Side-chain changes in an antibody Fv designed against ATG12

The starting design is an antibody Fv modelled across a strand, a helix and the N-terminal tail of the ubiquitin-like protein ATG12 from Apatococcus. All structures and outcomes here are computed predictions rather than measurements, and real binding may differ.

Target: MAAPPVEKVTLRLKSVAGAPQVAQERVKVTPQQKFSEVSQYVRGKCQGKPVLLFLNAAFSPSPEETVGALHKAYKDSQGELVVQYAFVQAWG

Starting design: VH: QVQLQQSGAEVKKPGESLKISCKGSGYSFAFLVIGWVRQMPGKGLEWMGIITADDDVTRYSPSFQGQVTISADKSISTAYMQWSSLKASDTAMYYCARIGVQVAETKPGLLVFTVDIWGQGTMVTVSS VL: DIQMTQSPSTLSASVGDRVTITCRASQYVYNAVAWYQQKPGKAPKLLIYQASTLQSGVPSRFSGSESGTEFTLTISSLQPDDFATYYCQQTISSDLTFGQGTKLEIK

Predicted structure:
Amino acid sequence: MAAPPVEKVTLRLKSVAGAPQVAQERVKVTPQQKFSEVSQYVRGKCQGKPVLLFLNAAFSPSPEETVGALHKAYKDSQGELVVQYAFVQAWG
Amino acid sequence: QVQLQQSGAEVKKPGESLKISCKGSGYSFAFLVIGWVRQMPGKGLEWMGIITADDDVTRYSPSFQGQVTISADKSISTAYMQWSSLKASDTAMYYCARIGVQVAETKPGLLVFTVDIWGQGTMVTVSS
Amino acid sequence: DIQMTQSPSTLSASVGDRVTITCRASQYVYNAVAWYQQKPGKAPKLLIYQASTLQSGVPSRFSGSESGTEFTLTISSLQPDDFATYYCQQTISSDLTFGQGTKLEIK
């Protein structure tokens, strides 16, 4: 029997508000990963500048949520979880 | 370059508490994923858990859940592991490590996790 | 849970030999495998990531390959500095599952 593939979900990482777009928009992630681990990847690609990650243009999920739970709840019609990110601006 | 400096070796008795540290230097500690790896004498490498320093989110290996506490203090660029009550079986080398979060060249891309920087290790000896 | 089964456990070889160490994943992990070298009393050192990409500063005599769930570390011409223990690791998750190790000894 061939070994089964590791379960994965597909994220679509979309920059908004002038943040740089990551090289690969679609990324497979194991569902057990915490959302915070996705955030670390995005923050690294934004040279560590503060970024906000959010779903449905509306809310930032808890960094403790698993990617699998977020995917189940919020996947789009193509079965993908759209994650938007933007630079956080400081207010003085 | 990120460097990880671990606290010195410890000799303890069963039942004692212990907190060991892993201090990062170099750029942006807040963007690190720090993992902990145990190596028992003469044995292989065992993953224990991780922390995302910016969010303070931990994830433990099932074998270590409830056995140790992983924490971080990003104001001093330091991650910690602590035991409330050591056992002789806790005798081991403990490494902290940076986990690089990257996207591998697949189609679509694949989020992957690579240990690319290791601390020098902290030897913990627990003997009665 | 992803298991990484590494073989052989011990390998004896001479300077100049071509050596091959194998690691099999219990699930298909794409190219998400890394290889580490560890010398006694020292921290492990990353050699190869994403199955075949050489880490900066690692000699070109080290190479990695993949076929399905089987991953191979090859040293094309063994040097004295290469006698160490080698570990594979799945990198598809932050669980960081390691193989049990291969001790490469001088013959």

Binder residues are marked HC (heavy chain) or LC (light chain), and unmarked residues belong to the target. Numbering runs sequentially along each chain, not by an antibody scheme.

HC CDR-H3 pairs its backbone with the strand at Arg26 and Lys28 and lays hydrophobic side chains against Val27, Val29 and Tyr41. CDR-H1 and CDR-H2 cover the helix from Ser36 to Arg43, while LC CDR-L1 follows the tail from Pro4 to Lys8. Each candidate is compared with the parent, meaning the best design so far. Changes come in pairs, so their individual effects can only be inferred.

Is the candidate with HC Leu111Ile and HC Phe113Val a better binder than the parent? No, it is predicted to be much poorer. HC Ile111 keeps the backbone bond to Lys28 and touches Val27 and Val29, but misses Tyr41, which leucine reaches. HC Val113 gives up phenylalanine's contact with Gln33. Nearby hydrogen bonds to Ser36 and Gln33 also go, suggesting a looser fit.

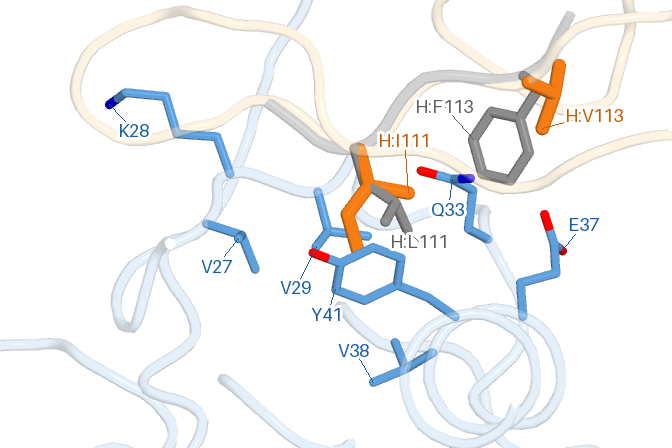
HC Leu111Ile and HC Phe113Val near target Val27, Val29, Gln33 and Tyr41, with old side chains gray, new ones orange and target residues blue. In every panel, a dashed line is a polar contact in that particular model; the discussion ignores those that don't recur across predictions.

Do HC Thr52Arg and HC Pro108Ile compromise binding? Yes, predicted binding falls sharply, and no reliable placement emerges. In the parent, HC Thr52 hydrogen-bonds to Ser36 beside Gln40, and HC Pro108 rests against Arg26 and Lys28. Arginine may be too long and too positive so near Arg43, while isoleucine lacks proline's backbone constraint.

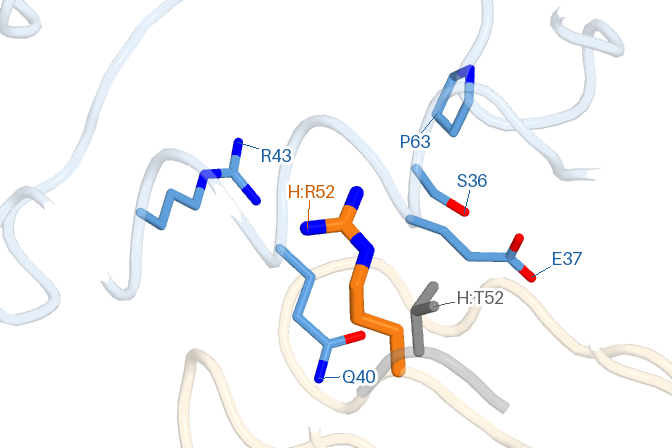
HC Thr52Arg with target Ser36, Gln40 and Arg43.

Do HC Thr52Val and HC Gly109Ser improve binding? No, they are expected to weaken it. HC Val52 still touches Ser36 and Gln40 but has no hydroxyl for the hydrogen bond to Ser36. HC Ser109 bonds to Gln24 and Lys28, yet glycine's backbone pairing with Arg26 disappears, as does HC Pro108's contact there.

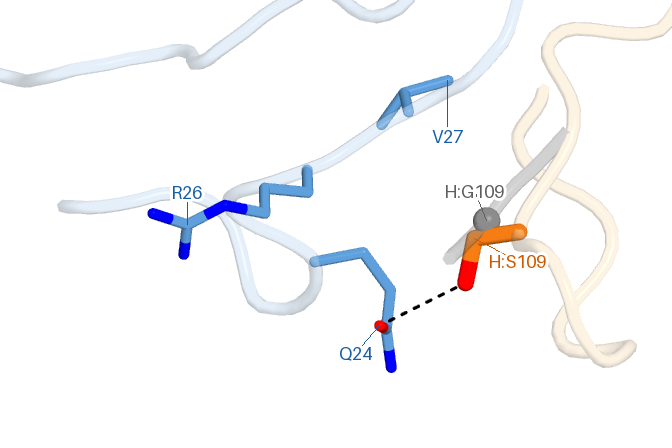
HC Gly109Ser with target Gln24, Arg26 and Val27.

Would swapping the parent for the candidate with HC Val57Tyr and LC Tyr28Ser help? No, it is a large predicted setback, with the binding position left uncertain. HC Val57 nestles among Lys34, Ser36, Pro63 and Glu64, where a ring may not fit. LC Tyr28 pairs its backbone with Pro4 and Val6 and leans on Pro5, a contact serine would probably make less well.

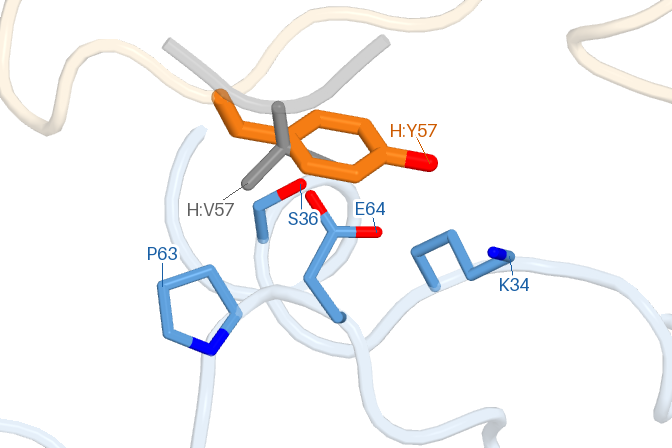
HC Val57Tyr among target Lys34, Ser36, Pro63 and Glu64.

How should the candidate with HC Phe31Tyr and LC Tyr30Asp rank? Above the parent in predicted binding, so both changes carry forward. HC Tyr31 keeps phenylalanine's contacts with Arg43 and Gly48 and adds a hydrogen bond to the Gly48 backbone. LC Asp30 trades tyrosine's packing against Lys8 and hydrogen bond to Lys28 for a salt bridge with Lys8. An acid plausibly suits this lysine-rich patch, though either change could supply the gain.

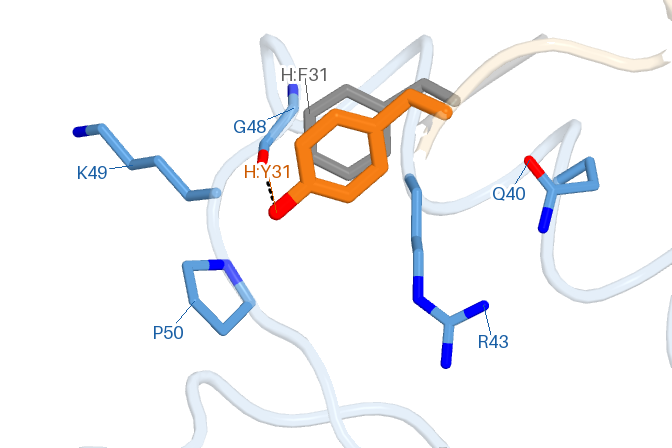
HC Phe31Tyr with target Gln40, Arg43 and Gly48.

Does the Fv bind better with HC Tyr31Glu and HC Val101Arg? No, the model expects far worse binding. HC Glu31 loses the ring's contact with Arg43 and the hydrogen bond to Gly48, only grazing the target. HC Arg101 touches Tyr41 as valine does, but brings a long, charged side chain to a hydrophobic contact. Bonds to Arg26 and Gln33 are lost elsewhere.

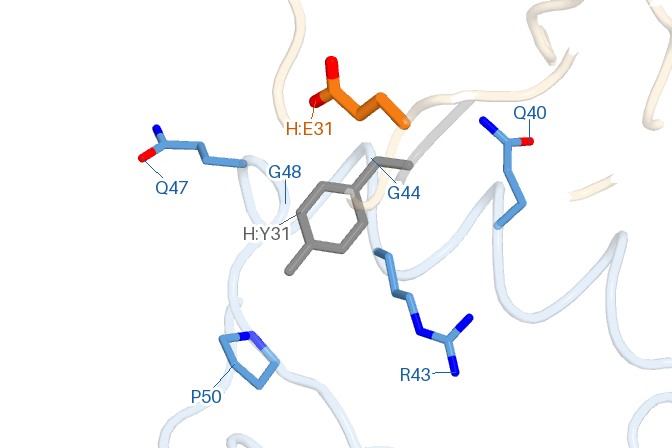
HC Tyr31Glu with target Arg43, Gly44, Gln47 and Gly48.

Is the version with HC Gly109Ala and LC Ser93Asn the better binder? No, it is predicted to be poorer. HC Ala109 touches Gln24 and stays paired with Lys28, but loses glycine's backbone bonds to Gln24 and Arg26. LC Asn93 rests against Thr30, which serine only brushes, apparently without making up the difference.

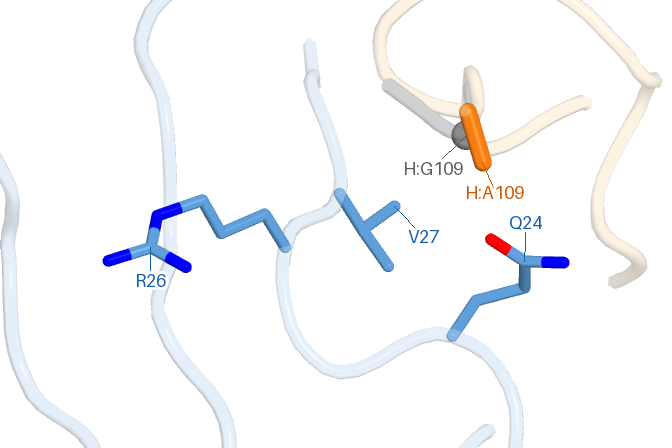
HC Gly109Ala with target Gln24, Arg26 and Val27.

Is binding compromised by HC Val57Arg and HC Leu110Tyr? Yes, severely in the prediction, which yields no trustworthy arrangement. Arginine might seem a partner for Glu64, but the site around HC Val57 also holds Lys34 and may lack room. Tyrosine at HC 110 puts a bulkier group where leucine lies against Lys8 and Lys28.

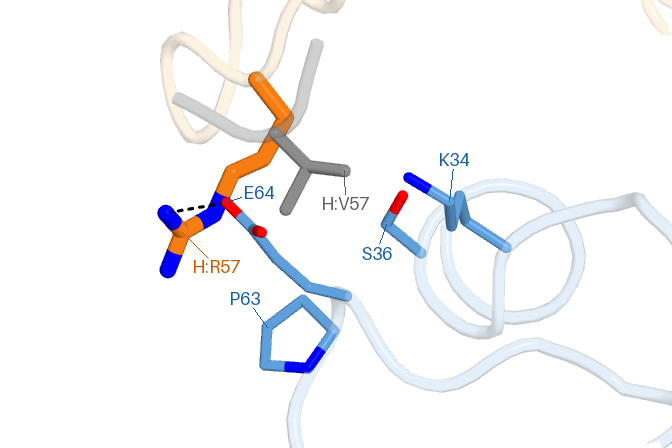
HC Val57Arg among target Lys34, Ser36, Pro63 and Glu64.

Does binding improve with HC Leu111Val and LC Asp30Gly? No, it is computed to be much worse, and the Fv's position is unresolved. Valine is shorter than HC Leu111 and may fail to span Val29 and Tyr41. Glycine at LC 30 removes the carboxylate that pairs with Lys8.

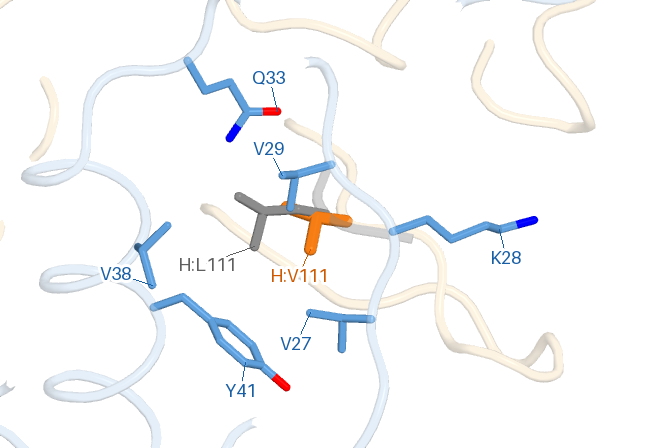
HC Leu111Val with target Val27, Lys28, Val29 and Tyr41.

Would adopting HC Val101Lys and LC Tyr28Trp be a step forward? No, it is a major predicted setback, without a dependable model of the complex. Lysine at HC 101, like arginine earlier, replaces valine's compact contact against Tyr41 with a long, positive side chain. Tryptophan enlarges the LC Tyr28 ring, which lies along Ala3 and Pro5, and might disturb the backbone pairing with the tail.

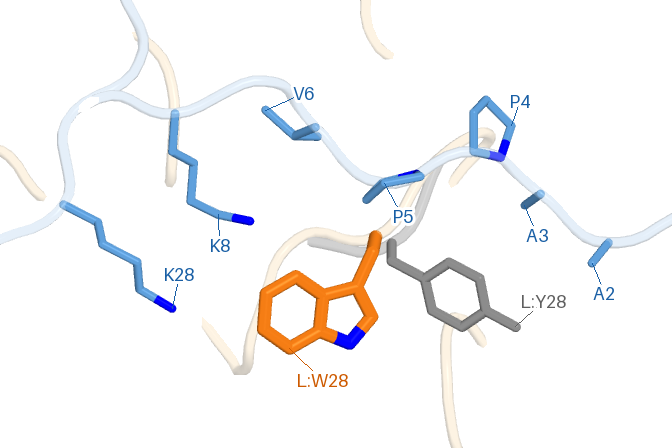
LC Tyr28Trp, overlaid on the parent's pose, with target Ala3, Pro4, Pro5 and Val6.

Where does the candidate with HC Tyr31Glu and LC Asp95Tyr rank? Level with the parent in predicted binding, so the parent stays. HC Glu31 loses the Arg43 contact and the bond to Gly48, but still touches Gly48 and bonds through its backbone to Gln40. LC 95 goes from skimming Gln32 to no lasting contact, and HC Arg59 gains a salt bridge with Glu37. Since glutamate is tolerated here, HC Val101Arg is the likelier cause of the earlier loss.

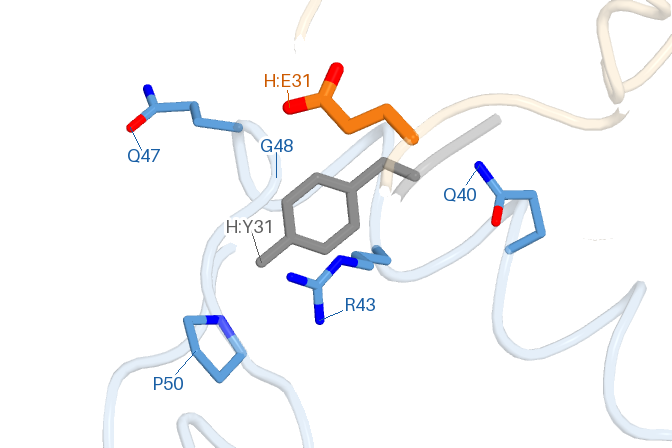
HC Tyr31Glu with target Gln40, Arg43 and Gly48.

Is the target bound better with HC Ile50Ser and HC Gly109Lys? No, predicted binding is about the same, and neither change is kept. Serine at HC 50 forfeits only a faint contact with Glu37. HC Lys109 touches and hydrogen-bonds to Gln24 and stays paired with Lys28, and the HC Arg59 bridge to Glu37 appears again. The Arg26 backbone bond is lost, as with serine and alanine, so that loss alone cannot explain their results.

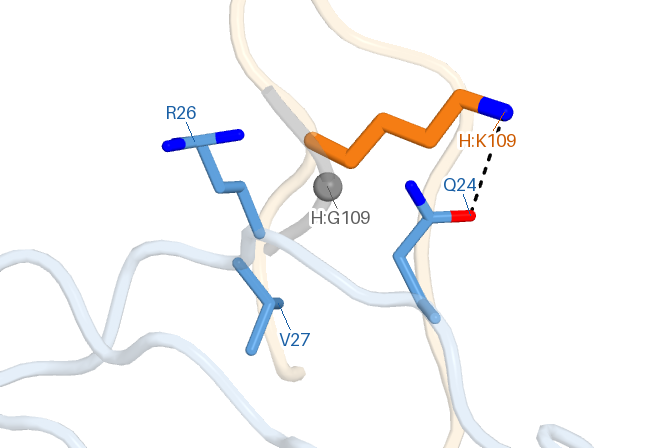
HC Gly109Lys with target Gln24, Arg26 and Val27.

Do HC Val57Trp and HC Gly109Asp make a better binder? No, a far poorer one is predicted, with no convincing docked position. Tryptophan, like tyrosine and arginine, probably crowds the HC Val57 site between Lys34 and Pro63. Aspartate at HC 109 adds a charge where glycine bonds to Gln24 and the strand, but its share of the loss is unclear.

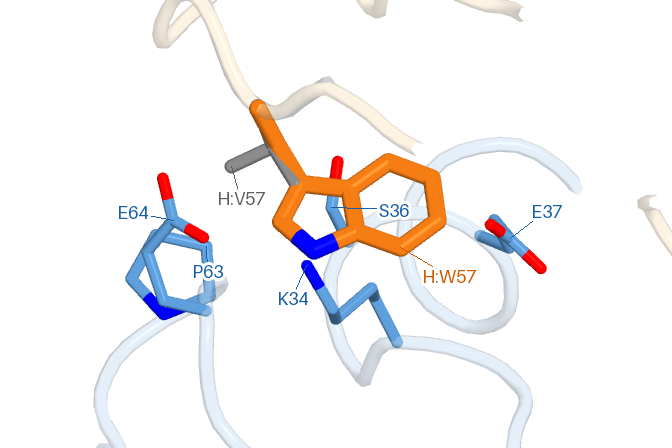
HC Val57Trp, overlaid on the parent's pose, with target Lys34, Ser36, Pro63 and Glu64.

Does the pairing of HC Val33Leu and HC Leu111Ile compromise binding? Yes, the predicted loss is large. HC Leu33 still meets Gln40, and HC Ile111 retains leucine's contacts, including Tyr41, while adding Val27 and Gln33. However, the Fv shifts: HC Tyr31 loses its Arg43 contact and Gly48 bond, HC Thr52 loses its Ser36 bond, and HC Arg59 approaches the like-charged Lys34. Extra bulk at HC 33 or altered branching at HC 111 may force the move.

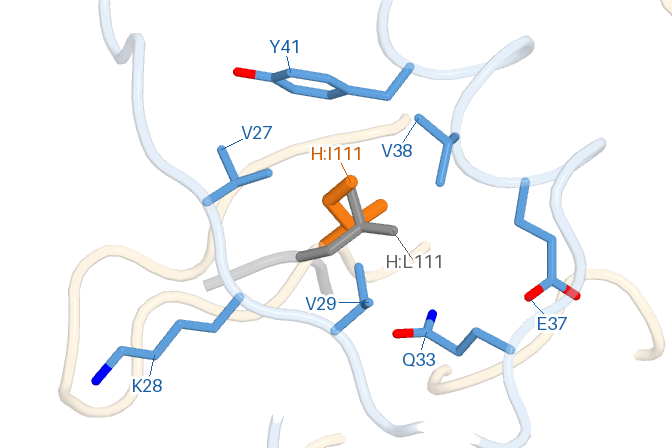
HC Leu111Ile with target Val27, Val29, Gln33 and Tyr41.

Do HC Thr58Ile and HC Pro108Gly strengthen binding? No, they are expected to reduce it. HC Ile58 lacks threonine's backbone bond to Lys34. HC Gly108 only skims Arg26 and Lys28, where proline sits closely, and neighboring HC Gly109 loses its bonds to Gln24 and Arg26. Proline may help hold this loop in shape.

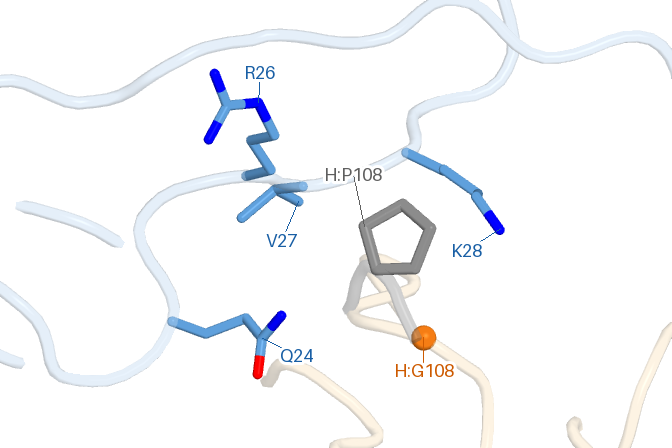
HC Pro108Gly with target Gln24, Arg26 and Lys28.

Would switching to HC Leu111Ser and LC Ile92Met advance the design? No, the prediction is a severe setback, and the Fv cannot be placed reliably. Small, polar serine is unlikely to replace HC Leu111 against Val29 and Tyr41. Methionine is more flexible than LC Ile92, which contacts Val6, but its own effect cannot be separated.

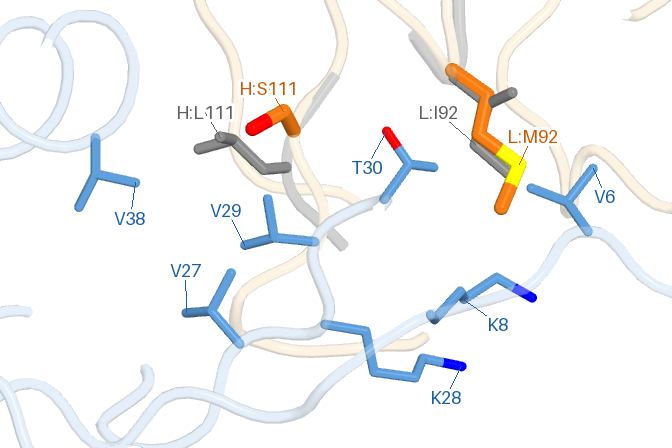
HC Leu111Ser and LC Ile92Met, overlaid on the parent's pose, with target Val6, Lys8, Val27 and Val29.

How does the candidate with HC Phe113Met and LC Val29Thr rank? Above the parent in predicted binding, and it becomes the new parent. HC Met113 keeps phenylalanine's contact with Glu37 but drops Gln33, while LC Thr29, like valine, scarcely reaches Val6. HC Arg59 leaves Gln32 and forms a salt bridge with Glu37. That bridge also appears in neutral candidates, so the contacts do not fully explain the gain.

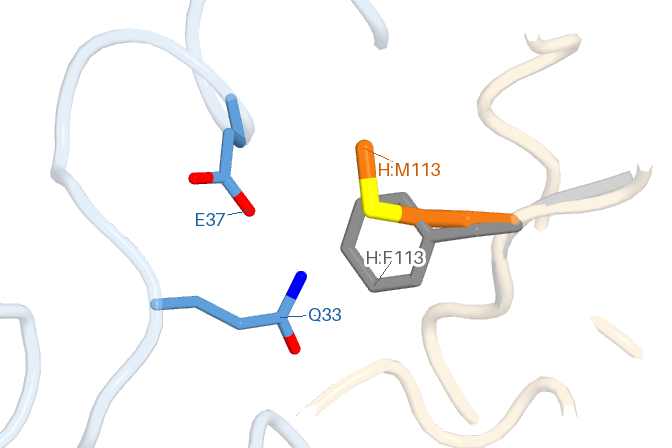
HC Phe113Met with target Gln33 and Glu37.

Does the Fv bind better with HC Leu32Asp and HC Asp54Asn? No, about the same in the prediction, so the parent stays. HC 32 only brushes Gln40 before and after. HC Asn54 touches Arg43 without aspartate's salt bridge, but HC Asp55 takes over that pairing and gives up its hydrogen bond to Ser36. The neighboring acid appears to compensate.

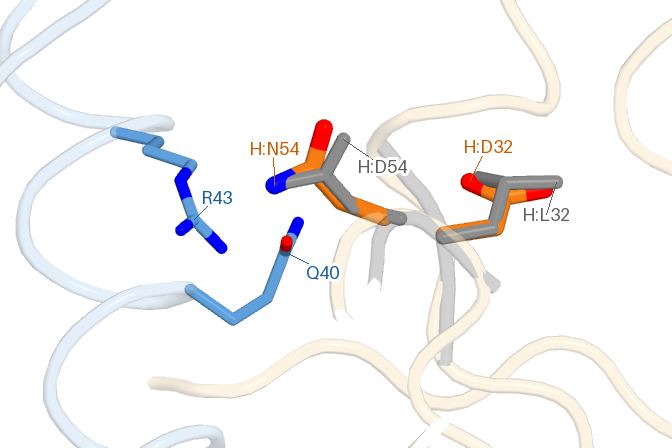
HC Asp54Asn and HC Leu32Asp with target Gln40 and Arg43.

The best design overall carries HC Phe31Tyr, HC Phe113Met, LC Val29Thr and LC Tyr30Asp. It is predicted to bind better than the start, with a confidently modelled interface.

Final design: VH: QVQLQQSGAEVKKPGESLKISCKGSGYSFAYLVIGWVRQMPGKGLEWMGIITADDDVTRYSPSFQGQVTISADKSISTAYMQWSSLKASDTAMYYCARIGVQVAETKPGLLVMTVDIWGQGTMVTVSS VL: DIQMTQSPSTLSASVGDRVTITCRASQYTDNAVAWYQQKPGKAPKLLIYQASTLQSGVPSRFSGSESGTEFTLTISSLQPDDFATYYCQQTISSDLTFGQGTKLEIK

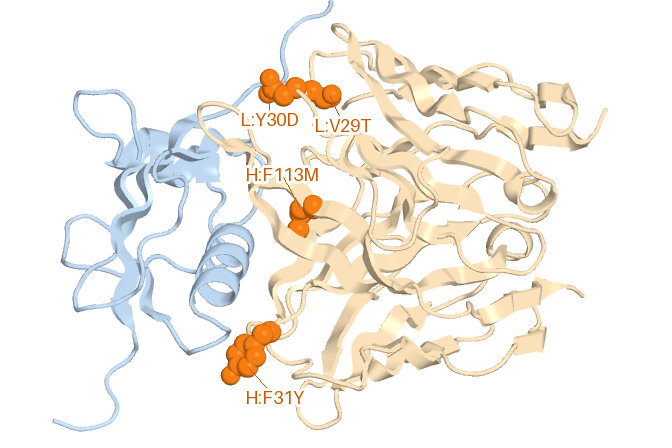
The whole final complex, with the target pale blue, the binder pale orange and side chains that differ from the start as orange spheres.

Against this target, the predictions favor a hydrophobic center and backbone pairing along the strand and tail. They favor leucine at HC 111 against Val29 and Tyr41, compact valines at HC 101 by Tyr41 and HC 57 by Pro63, and a threonine hydroxyl at HC 52 for Ser36. Proline at HC 108 and tyrosine at LC 28 are best retained along the strand and tail.

Around that center, the models favor complementary charges: aspartate at LC 30, which bridges both Lys8 and Lys28 in the final design, and an acid at HC 54 or 55 for Arg43. Tyrosine at HC 31 and methionine at HC 113 accompany predicted gains, although HC 31 can tolerate glutamate. Glycine remains the safe choice at HC 109, with lysine tolerated in one pairing. Though each was tried alongside another change, the predictions most consistently argue against bulk at HC 57, positive charge at HC 101, and isoleucine, valine or serine at HC 111.